Interviewer: The target is a DUF4276 family protein from Nostocales.

Target sequence: MTLAYIVLEGNIDQEILQKLLPKHLLQDVKFVVGNGQYQVRSLASSLLATRNTPVILILDADTDNESQIFEKQDLINYLLRRASAGIPFQASLAVPQIEIILIQDKSLIEKIAQRQFNDLEWKFAQSKPKEFLETVLGKEQSINEKIFSNINDEQIKILQQHPLIQEIMEFLSSLTPSFVAIN

Starting minibinder: MTEEERKAQEQKKRDGKINTKVFMSGKPPTPKQRAIAERYLAAVKRDPDAQSMIEFVRVALAR

Predicted structure:
Amino acid sequence: MTLAYIVLEGNIDQEILQKLLPKHLLQDVKFVVGNGQYQVRSLASSLLATRNTPVILILDADTDNESQIFEKQDLINYLLRRASAGIPFQASLAVPQIEIILIQDKSLIEKIAQRQFNDLEWKFAQSKPKEFLETVLGKEQSINEKIFSNINDEQIKILQQHPLIQEIMEFLSSLTPSFVAIN
Amino acid sequence: MTEEERKAQEQKKRDGKINTKVFMSGKPPTPKQRAIAERYLAAVKRDPDAQSMIEFVRVALAR
């Protein structure tokens, strides 16, 4: 029995969420990874229309332009609302990309990468976090391992405070009864 | 999207990766790297998604 689907653009995105979301919220949740944003939007709509099951769609905004972010959010919400027929859904944009969550602490990234970053390089990190991390930490597949193997539980709790993570936790929590639930 | 548009998008992505590495290297671009950067700037002049990258490409070219 599937409580919800989390629909994502890539395996790296799934790994970030699996590390940061509380495991009890993920127990009956299935991840669906698409290839590119258009396929991912289509998968989310299809799941809403055919599975009668809540969906969270997570997409990179790929911009820091506020008007473009609002327009993209509105379009995606319209698309999912058409498919939903009353089934709960959420579309969340990571601004500018989901990897922004990983680079909240400059000193930590400098330690892992074994180099210092000047203000312009760090500004680039905020604008293009995926490209930044790939350049300084190596292949996309090893980025999460390098970061998560170098942080403790206290630092993980800090990453969990990112608004995107909190939004997902709130949505998933809303789908289950939360009484000190003897369940 | 036409085949020509798809090829142009792929070239823009490849050039963007090269430009990122050049910027992060801190070193002056080679003549080939300068040509790639200039081609990229021309290709993205009116691309809203690429505007944040332009600043960094120009910094690298000024070295």

Designer: Every structure and outcome here comes from computation, with nothing measured in an experiment.

Interviewer: The first step changes the binder's aspartate 49 to tyrosine and phenylalanine 56 to glutamine. What is the expected effect on binding?

Designer: Asp49, in a loop, only grazes the target's Gln68 and Lys128, while Phe56, on helix 3, rests against target Leu120, Lys123 and Phe124. Binding is predicted to fall sharply. No reliable complex emerges. Losing the aromatic ring may be responsible, but the mutations cannot be separated.

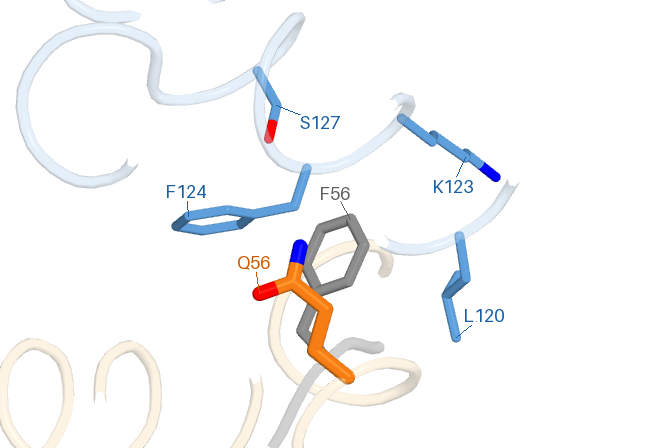
Phenylalanine 56 to glutamine near target Leu120, Lys123 and Phe124, with the old side chain gray, the new one orange and target residues blue. Each close-up shows one of several predicted models, with close polar atoms joined by dashes; the text follows the consensus of the predictions, so the two can differ.

Interviewer: Is complex formation favoured by isoleucine 18 to valine with threonine 20 to asparagine?

Designer: Both sit on helix 1, where Ile18 has no lasting contact and Thr20 touches target Phe124. Formation is predicted to be favoured, so this becomes the baseline. Val18 stays off the interface and Asn20 keeps the Phe124 contact. Elsewhere, target Lys128 gains a backbone hydrogen bond with binder Asp49 and packing from binder Met53, suggesting an indirect benefit.

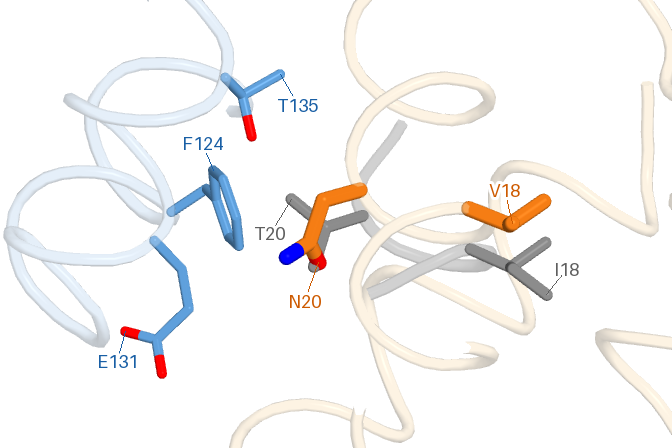
Threonine 20 to asparagine and isoleucine 18 to valine, with target Phe124, Glu131 and Thr135.

Interviewer: How do glutamine 9 to arginine, asparagine 20 to threonine and methionine 53 to glutamine compare with that baseline?

Designer: Gln9, on helix 1, has no steady partner. Asn20 meets target Phe124, and Met53, on helix 3, meets Phe124 and Lys128. The variant probably underperforms badly. Arg9 finds no partner, Thr20 adds target Glu131, and Gln53 trades Phe124 for a hydrogen bond to target Ser127. Backbone hydrogen bonds with target Arg115 and Lys128 disappear, which may contribute.

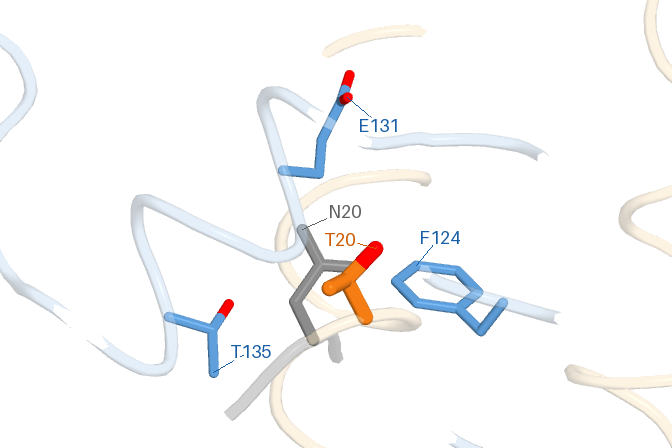
Asparagine 20 to threonine, with target Phe124, Glu131 and Thr135.

Interviewer: What should we expect from asparagine 20 to methionine with glutamate 55 to lysine?

Designer: Asn20 lies against target Phe124, and Glu55, on helix 3, forms a salt bridge with target Lys123. Much weaker binding is predicted. The binder cannot be placed with confidence. Swapping attraction for repulsion beside Lys123 is a plausible cause, though the longer methionine could also matter.

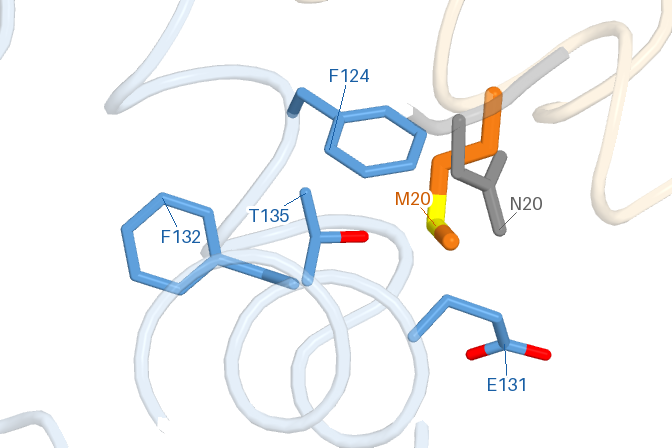
Asparagine 20 to methionine, with target Phe124, Glu131, Phe132 and Thr135.

Interviewer: Do asparagine 20 to threonine and methionine 53 to glutamine, on their own, favour the complex?

Designer: Both existing residues touch target Phe124, and Met53 also reaches Lys128. The complex is predicted to be strongly disfavoured. Thr20 keeps its contact, but binder Gln53 and Met24 both lose Phe124, and binder Asp49 loses its backbone bond with Lys128. So the earlier drop does not require Arg9, and thinner packing around Phe124 may be the cost in this setting.

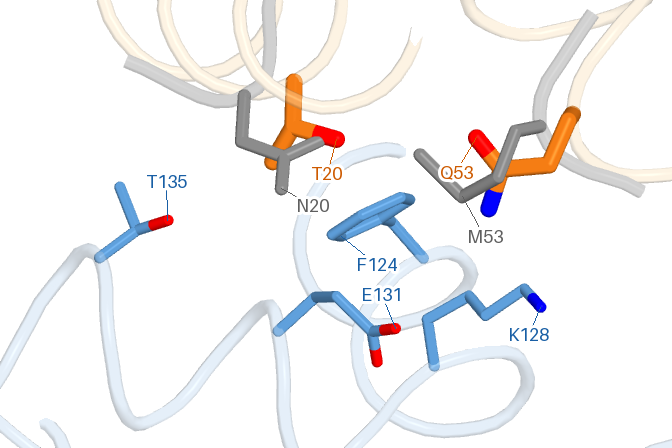
Asparagine 20 to threonine and methionine 53 to glutamine, with target Phe124 and Lys128.

Interviewer: Weigh phenylalanine 23 to leucine, methionine 24 to valine and phenylalanine 56 to aspartate against the baseline.

Designer: On helix 1, Phe23 covers target Leu120, Glu121 and Phe124. Met24 lies among target Phe117, Glu121, Phe124, Phe132 and Thr135, with a backbone hydrogen bond to Arg115. Phe56 covers target Leu120, Lys123 and Phe124. This probably falls far short. No trustworthy arrangement appears, perhaps because smaller side chains and a new charge suit this largely hydrophobic patch poorly.

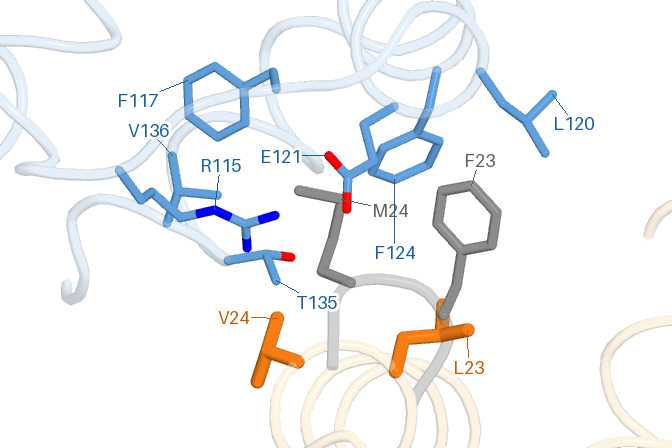
Methionine 24 to valine and phenylalanine 23 to leucine, overlaid on the earlier pose, with target Phe117, Leu120 and Phe124.

Interviewer: What is the likely result of asparagine 20 to threonine with aspartate 49 to alanine?

Designer: Asn20 touches target Phe124, and Asp49 has its backbone bond with target Lys128. Binding is predicted to improve, and both mutations carry forward. Thr20 meets target Phe124 and Glu131, while Ala49 makes a backbone hydrogen bond with target Thr63. Binder Pro48 and Ser52 gain hydrogen bonds with target Asn65 and Asp64, respectively. Engaging that target loop may outweigh Met24 losing its bond to target Arg115.

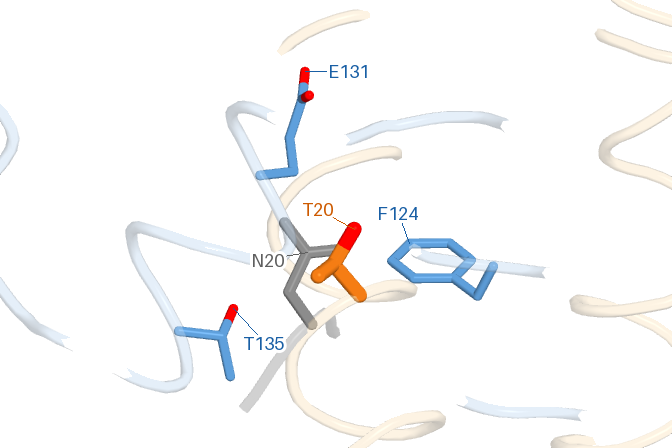
Asparagine 20 to threonine beside target Phe124, Glu131 and Thr135.

Interviewer: Is association helped or hindered by phenylalanine 23 to tyrosine with glutamate 55 to aspartate?

Designer: Phe23 sits on target Leu120, Glu121 and Phe124, while Glu55 touches Leu120 and pairs with Lys123. It is greatly hindered, by prediction. Tyr23 hydrogen bonds to the Leu120 backbone but loses Glu121, and Asp55, perhaps too short, loses its contacts. Although binder Phe56 gains target Ser127, the new bonds to the target loop vanish, which may add to the cost.

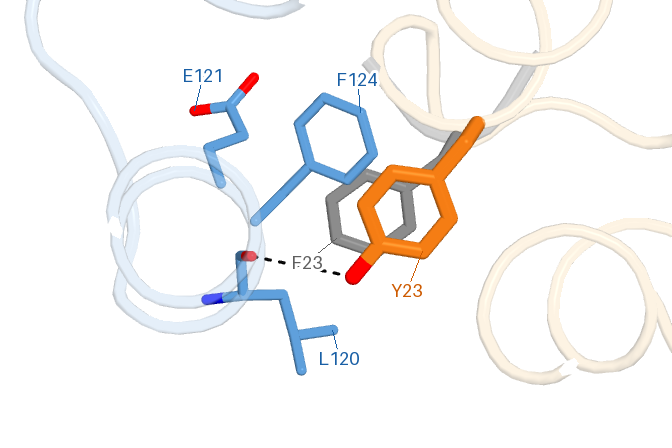
Phenylalanine 23 to tyrosine, with target Leu120, Glu121 and Phe124.

Interviewer: How does phenylalanine 23 to tyrosine with valine 59 to alanine compare?

Designer: Val59, on helix 3, shares target Leu120 with Phe23. The pair probably does far worse than the baseline. There is no dependable bound structure. Both variants with Tyr23 fare poorly, hinting that its hydroxyl is unwelcome, but alanine would also cover less of Leu120.

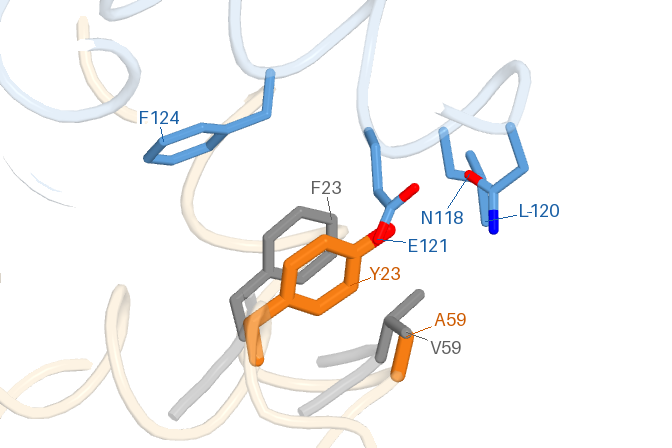
Phenylalanine 23 to tyrosine and valine 59 to alanine, with target Leu120, Glu121 and Phe124.

Interviewer: What happens to predicted binding with valine 44 to alanine and alanine 49 to aspartate?

Designer: Val44, on helix 2, makes no regular target contact, and Ala49 has the backbone bond with target Thr63. Predicted binding drops steeply. Ala44 stays off the interface, Asp49 merely brushes target Asp62 and Lys128, and the bonds to target Thr63, Asp64 and Asn65 are gone. Val44 might help position the binder's loop, though this step does not isolate it.

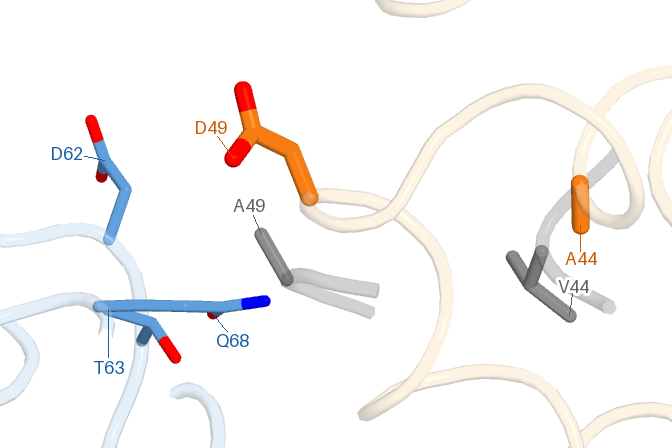
Alanine 49 to aspartate and valine 44 to alanine, with target Asp62, Thr63 and Gln68.

Interviewer: Do phenylalanine 23 to leucine, proline 48 to valine and alanine 49 to aspartate favour the complex?

Designer: Phe23 contacts target Leu120, Glu121 and Phe124, while loop residues Pro48 and Ala49 make backbone bonds with target Asn65 and Thr63. The prediction strongly disfavours it. No clear docking position emerges. Losing the flat ring or the proline's rigidity could each contribute.

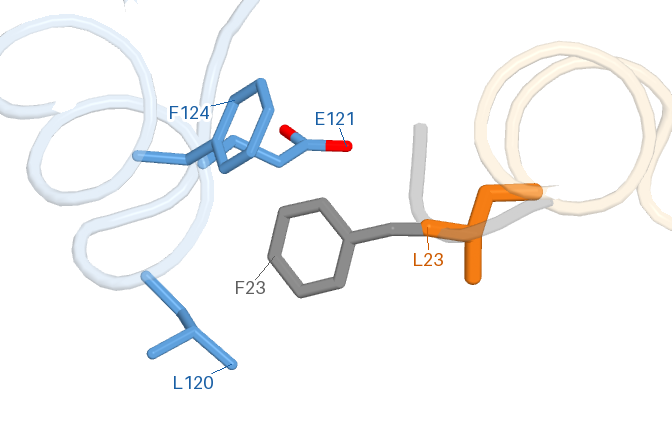
Phenylalanine 23 to leucine, overlaid on the earlier pose, with target Leu120, Glu121 and Phe124.

Interviewer: Evaluate alanine 37 to leucine, alanine 49 to aspartate and methionine 53 to glutamine.

Designer: Ala37, on helix 2, has no steady target contact, Ala49 bonds with target Thr63, and Met53 leans on target Phe124 and Lys128. This probably outperforms the baseline, and replaces it. Asp49 keeps the backbone bond, packs against Thr63 and forms a salt bridge with target Lys72. Gln53 hydrogen bonds to target Ser127 and still touches Lys128. Binder Tyr40 gains a hydrogen bond to Lys128, and binder Pro48 and Glu55 add packing against target Gln68 and Lys123.

Asp49 and Gln53 both appear in earlier losing steps, so their value seems to depend on context. Leu37 stays off the target and might adjust the binder's helices, but the contacts do not establish that.

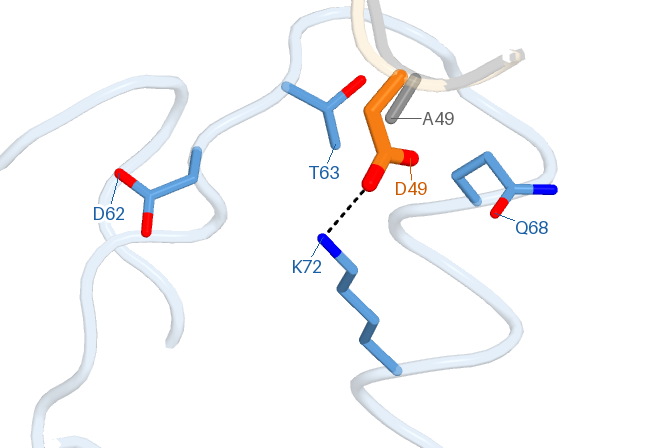
Alanine 49 to aspartate, with target Asp62, Thr63, Gln68 and Lys72.

Interviewer: What is expected from methionine 24 to aspartate with phenylalanine 56 to tryptophan?

Designer: Met24 nestles among target Phe117, Phe124 and Phe132, and Phe56 spans target Leu120, Lys123 and Phe124. Binding is expected to weaken greatly. The complex has no convincing geometry. A charge among aromatic rings, near target Glu121, is likely costly, and tryptophan may be too bulky.

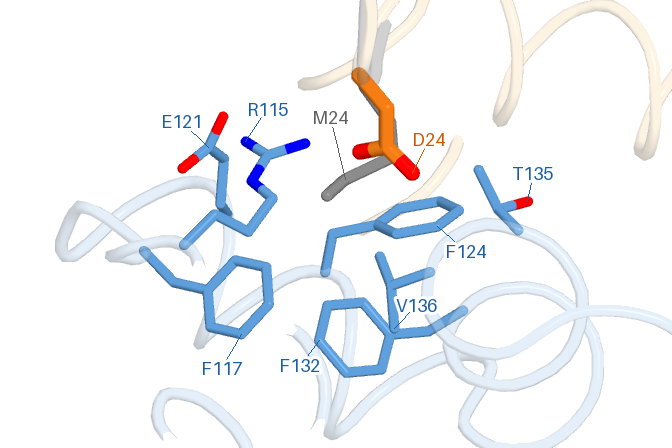
Methionine 24 to aspartate, overlaid on the earlier pose, with target Phe117, Glu121, Phe124 and Phe132.

Interviewer: Is the complex favoured by glutamate 55 to proline with phenylalanine 56 to tyrosine?

Designer: Both residues touch target Lys123, Glu55 with a salt bridge, and Phe56 also covers Leu120 and Phe124. Predicted formation is about unchanged, so the baseline stays. Both positions lose Lys123, and binder Tyr40 loses its bond to target Lys128, but Tyr56 still covers Leu120 and Phe124. That suggests the salt bridge is dispensable here, with the ring packing preserved.

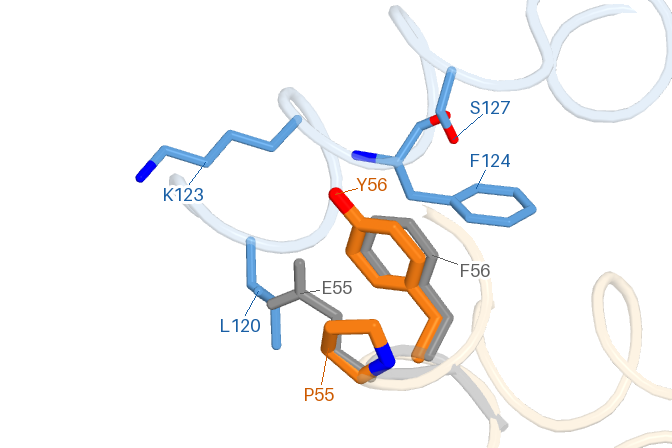
Phenylalanine 56 to tyrosine and glutamate 55 to proline, with target Leu120, Lys123 and Phe124.

Interviewer: How do aspartate 49 to glutamine and serine 52 to glutamate measure up?

Designer: Asp49 engages target Thr63 and Lys72, and Ser52, on helix 3, hydrogen bonds to target Asp64. They probably underperform by a wide margin. Gln49 touches target Thr63 and Gln68 without the salt bridge or backbone bond, and binder Pro48 loses its contacts. Glu52 puts a negative charge beside Asp64, which may repel the target loop.

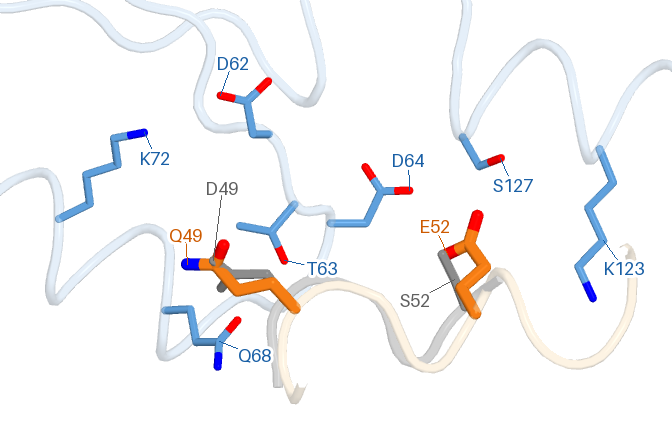
Aspartate 49 to glutamine and serine 52 to glutamate, with target Thr63, Asp64, Gln68 and Lys72.

Interviewer: What is the outlook for phenylalanine 23 to glutamate with glutamine 53 to glutamate?

Designer: Phe23 rests on target Leu120, Glu121 and Phe124, and Gln53 meets target Ser127 and Lys128. Computed binding is greatly diminished. The binder's placement is uncertain. Glu23 would replace hydrophobic packing with a like charge near Glu121, a plausible penalty, while Glu53's share is unknown.

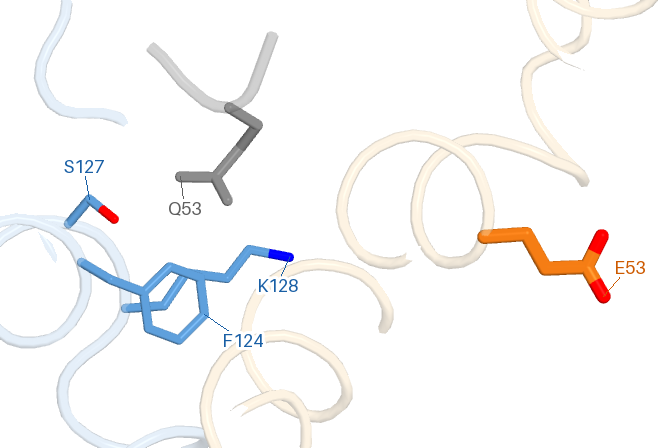
Glutamine 53 to glutamate, overlaid on the earlier pose, with target Phe124, Ser127 and Lys128.

Interviewer: Does methionine 24 to glycine with glutamate 55 to aspartate favour association?

Designer: Met24 reaches into the target's phenylalanine cluster, and Glu55 pairs with target Lys123. Association is predicted to be heavily disfavoured. No credible complex results. Glycine removes the side chain and can loosen a helix, making it a likely cause, although Asp55 also features in an earlier large drop.

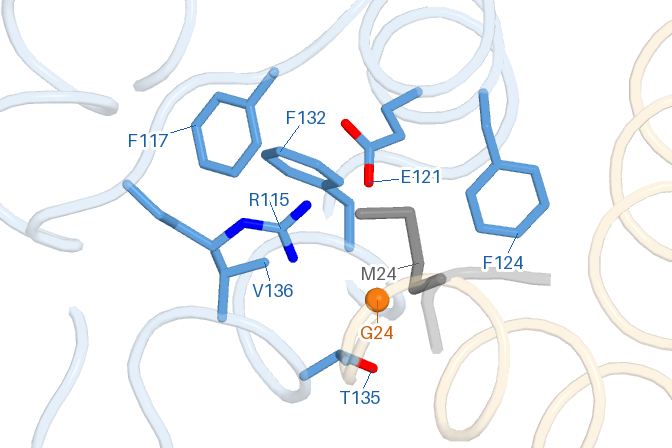
Methionine 24 to glycine, with target Phe117, Phe124, Phe132 and Thr135.

Interviewer: Compare aspartate 49 to arginine, serine 52 to tyrosine and phenylalanine 56 to arginine with the baseline.

Designer: Asp49 pairs with target Lys72, Ser52 bonds to target Asp64, and Phe56 covers target Leu120, Lys123 and Phe124. The variant probably trails far behind. It has no reliable placement. The arginines may be repelled by those lysines, and tyrosine may crowd the serine's site.

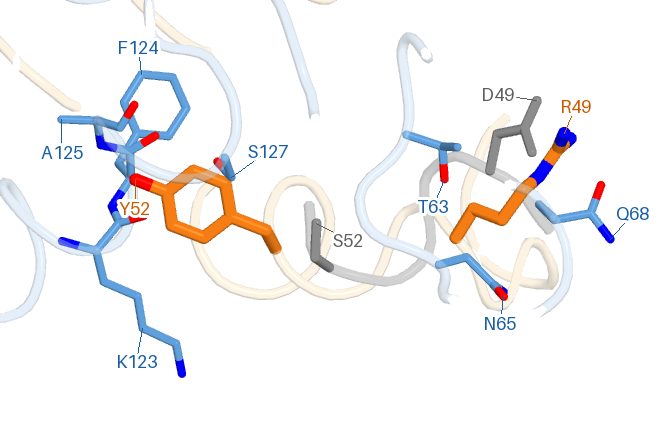
Aspartate 49 to arginine and serine 52 to tyrosine, overlaid on the earlier pose, with target Thr63, Gln68 and Ser127.

Interviewer: Which design comes out best overall?

Designer: The one from the twelfth step, predicted to bind far better than the start. Its net mutations are isoleucine 18 to valine, alanine 37 to leucine and methionine 53 to glutamine.

Final sequence: MTEEERKAQEQKKRDGKVNTKVFMSGKPPTPKQRAILERYLAAVKRDPDAQSQIEFVRVALAR

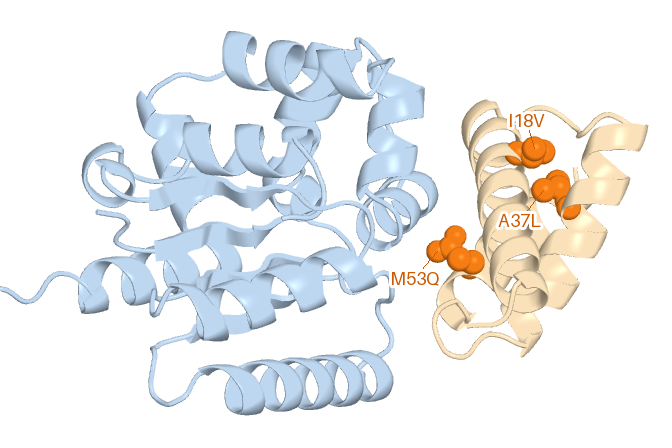
The final complex, with the target pale blue, the binder pale orange and side chains that differ from the start as orange spheres.

Interviewer: What does this target want from a binder?

Designer: The predictions favour hydrophobic cover around target Leu120 and Phe124: phenylalanine at binder position 23, methionine at 24, phenylalanine or possibly tyrosine at 56, and Thr20 and Val59 alongside. Around that core they favour matched polar partners, pairing binder Asp49 with target Lys72 and Thr63, Pro48 with Asn65, Ser52 with Asp64, Gln53 with Ser127, and Tyr40 with Lys128. The choices at 49 and 53 seem to depend on the surrounding binder, and Glu55's salt bridge appears optional.

They discourage smaller or charged residues at binder positions 23, 24 and 56, tyrosine at 23, an acid facing target Asp64, and positive charges facing the target's lysines. Since the mutations come in groups, each of these preferences remains an inference.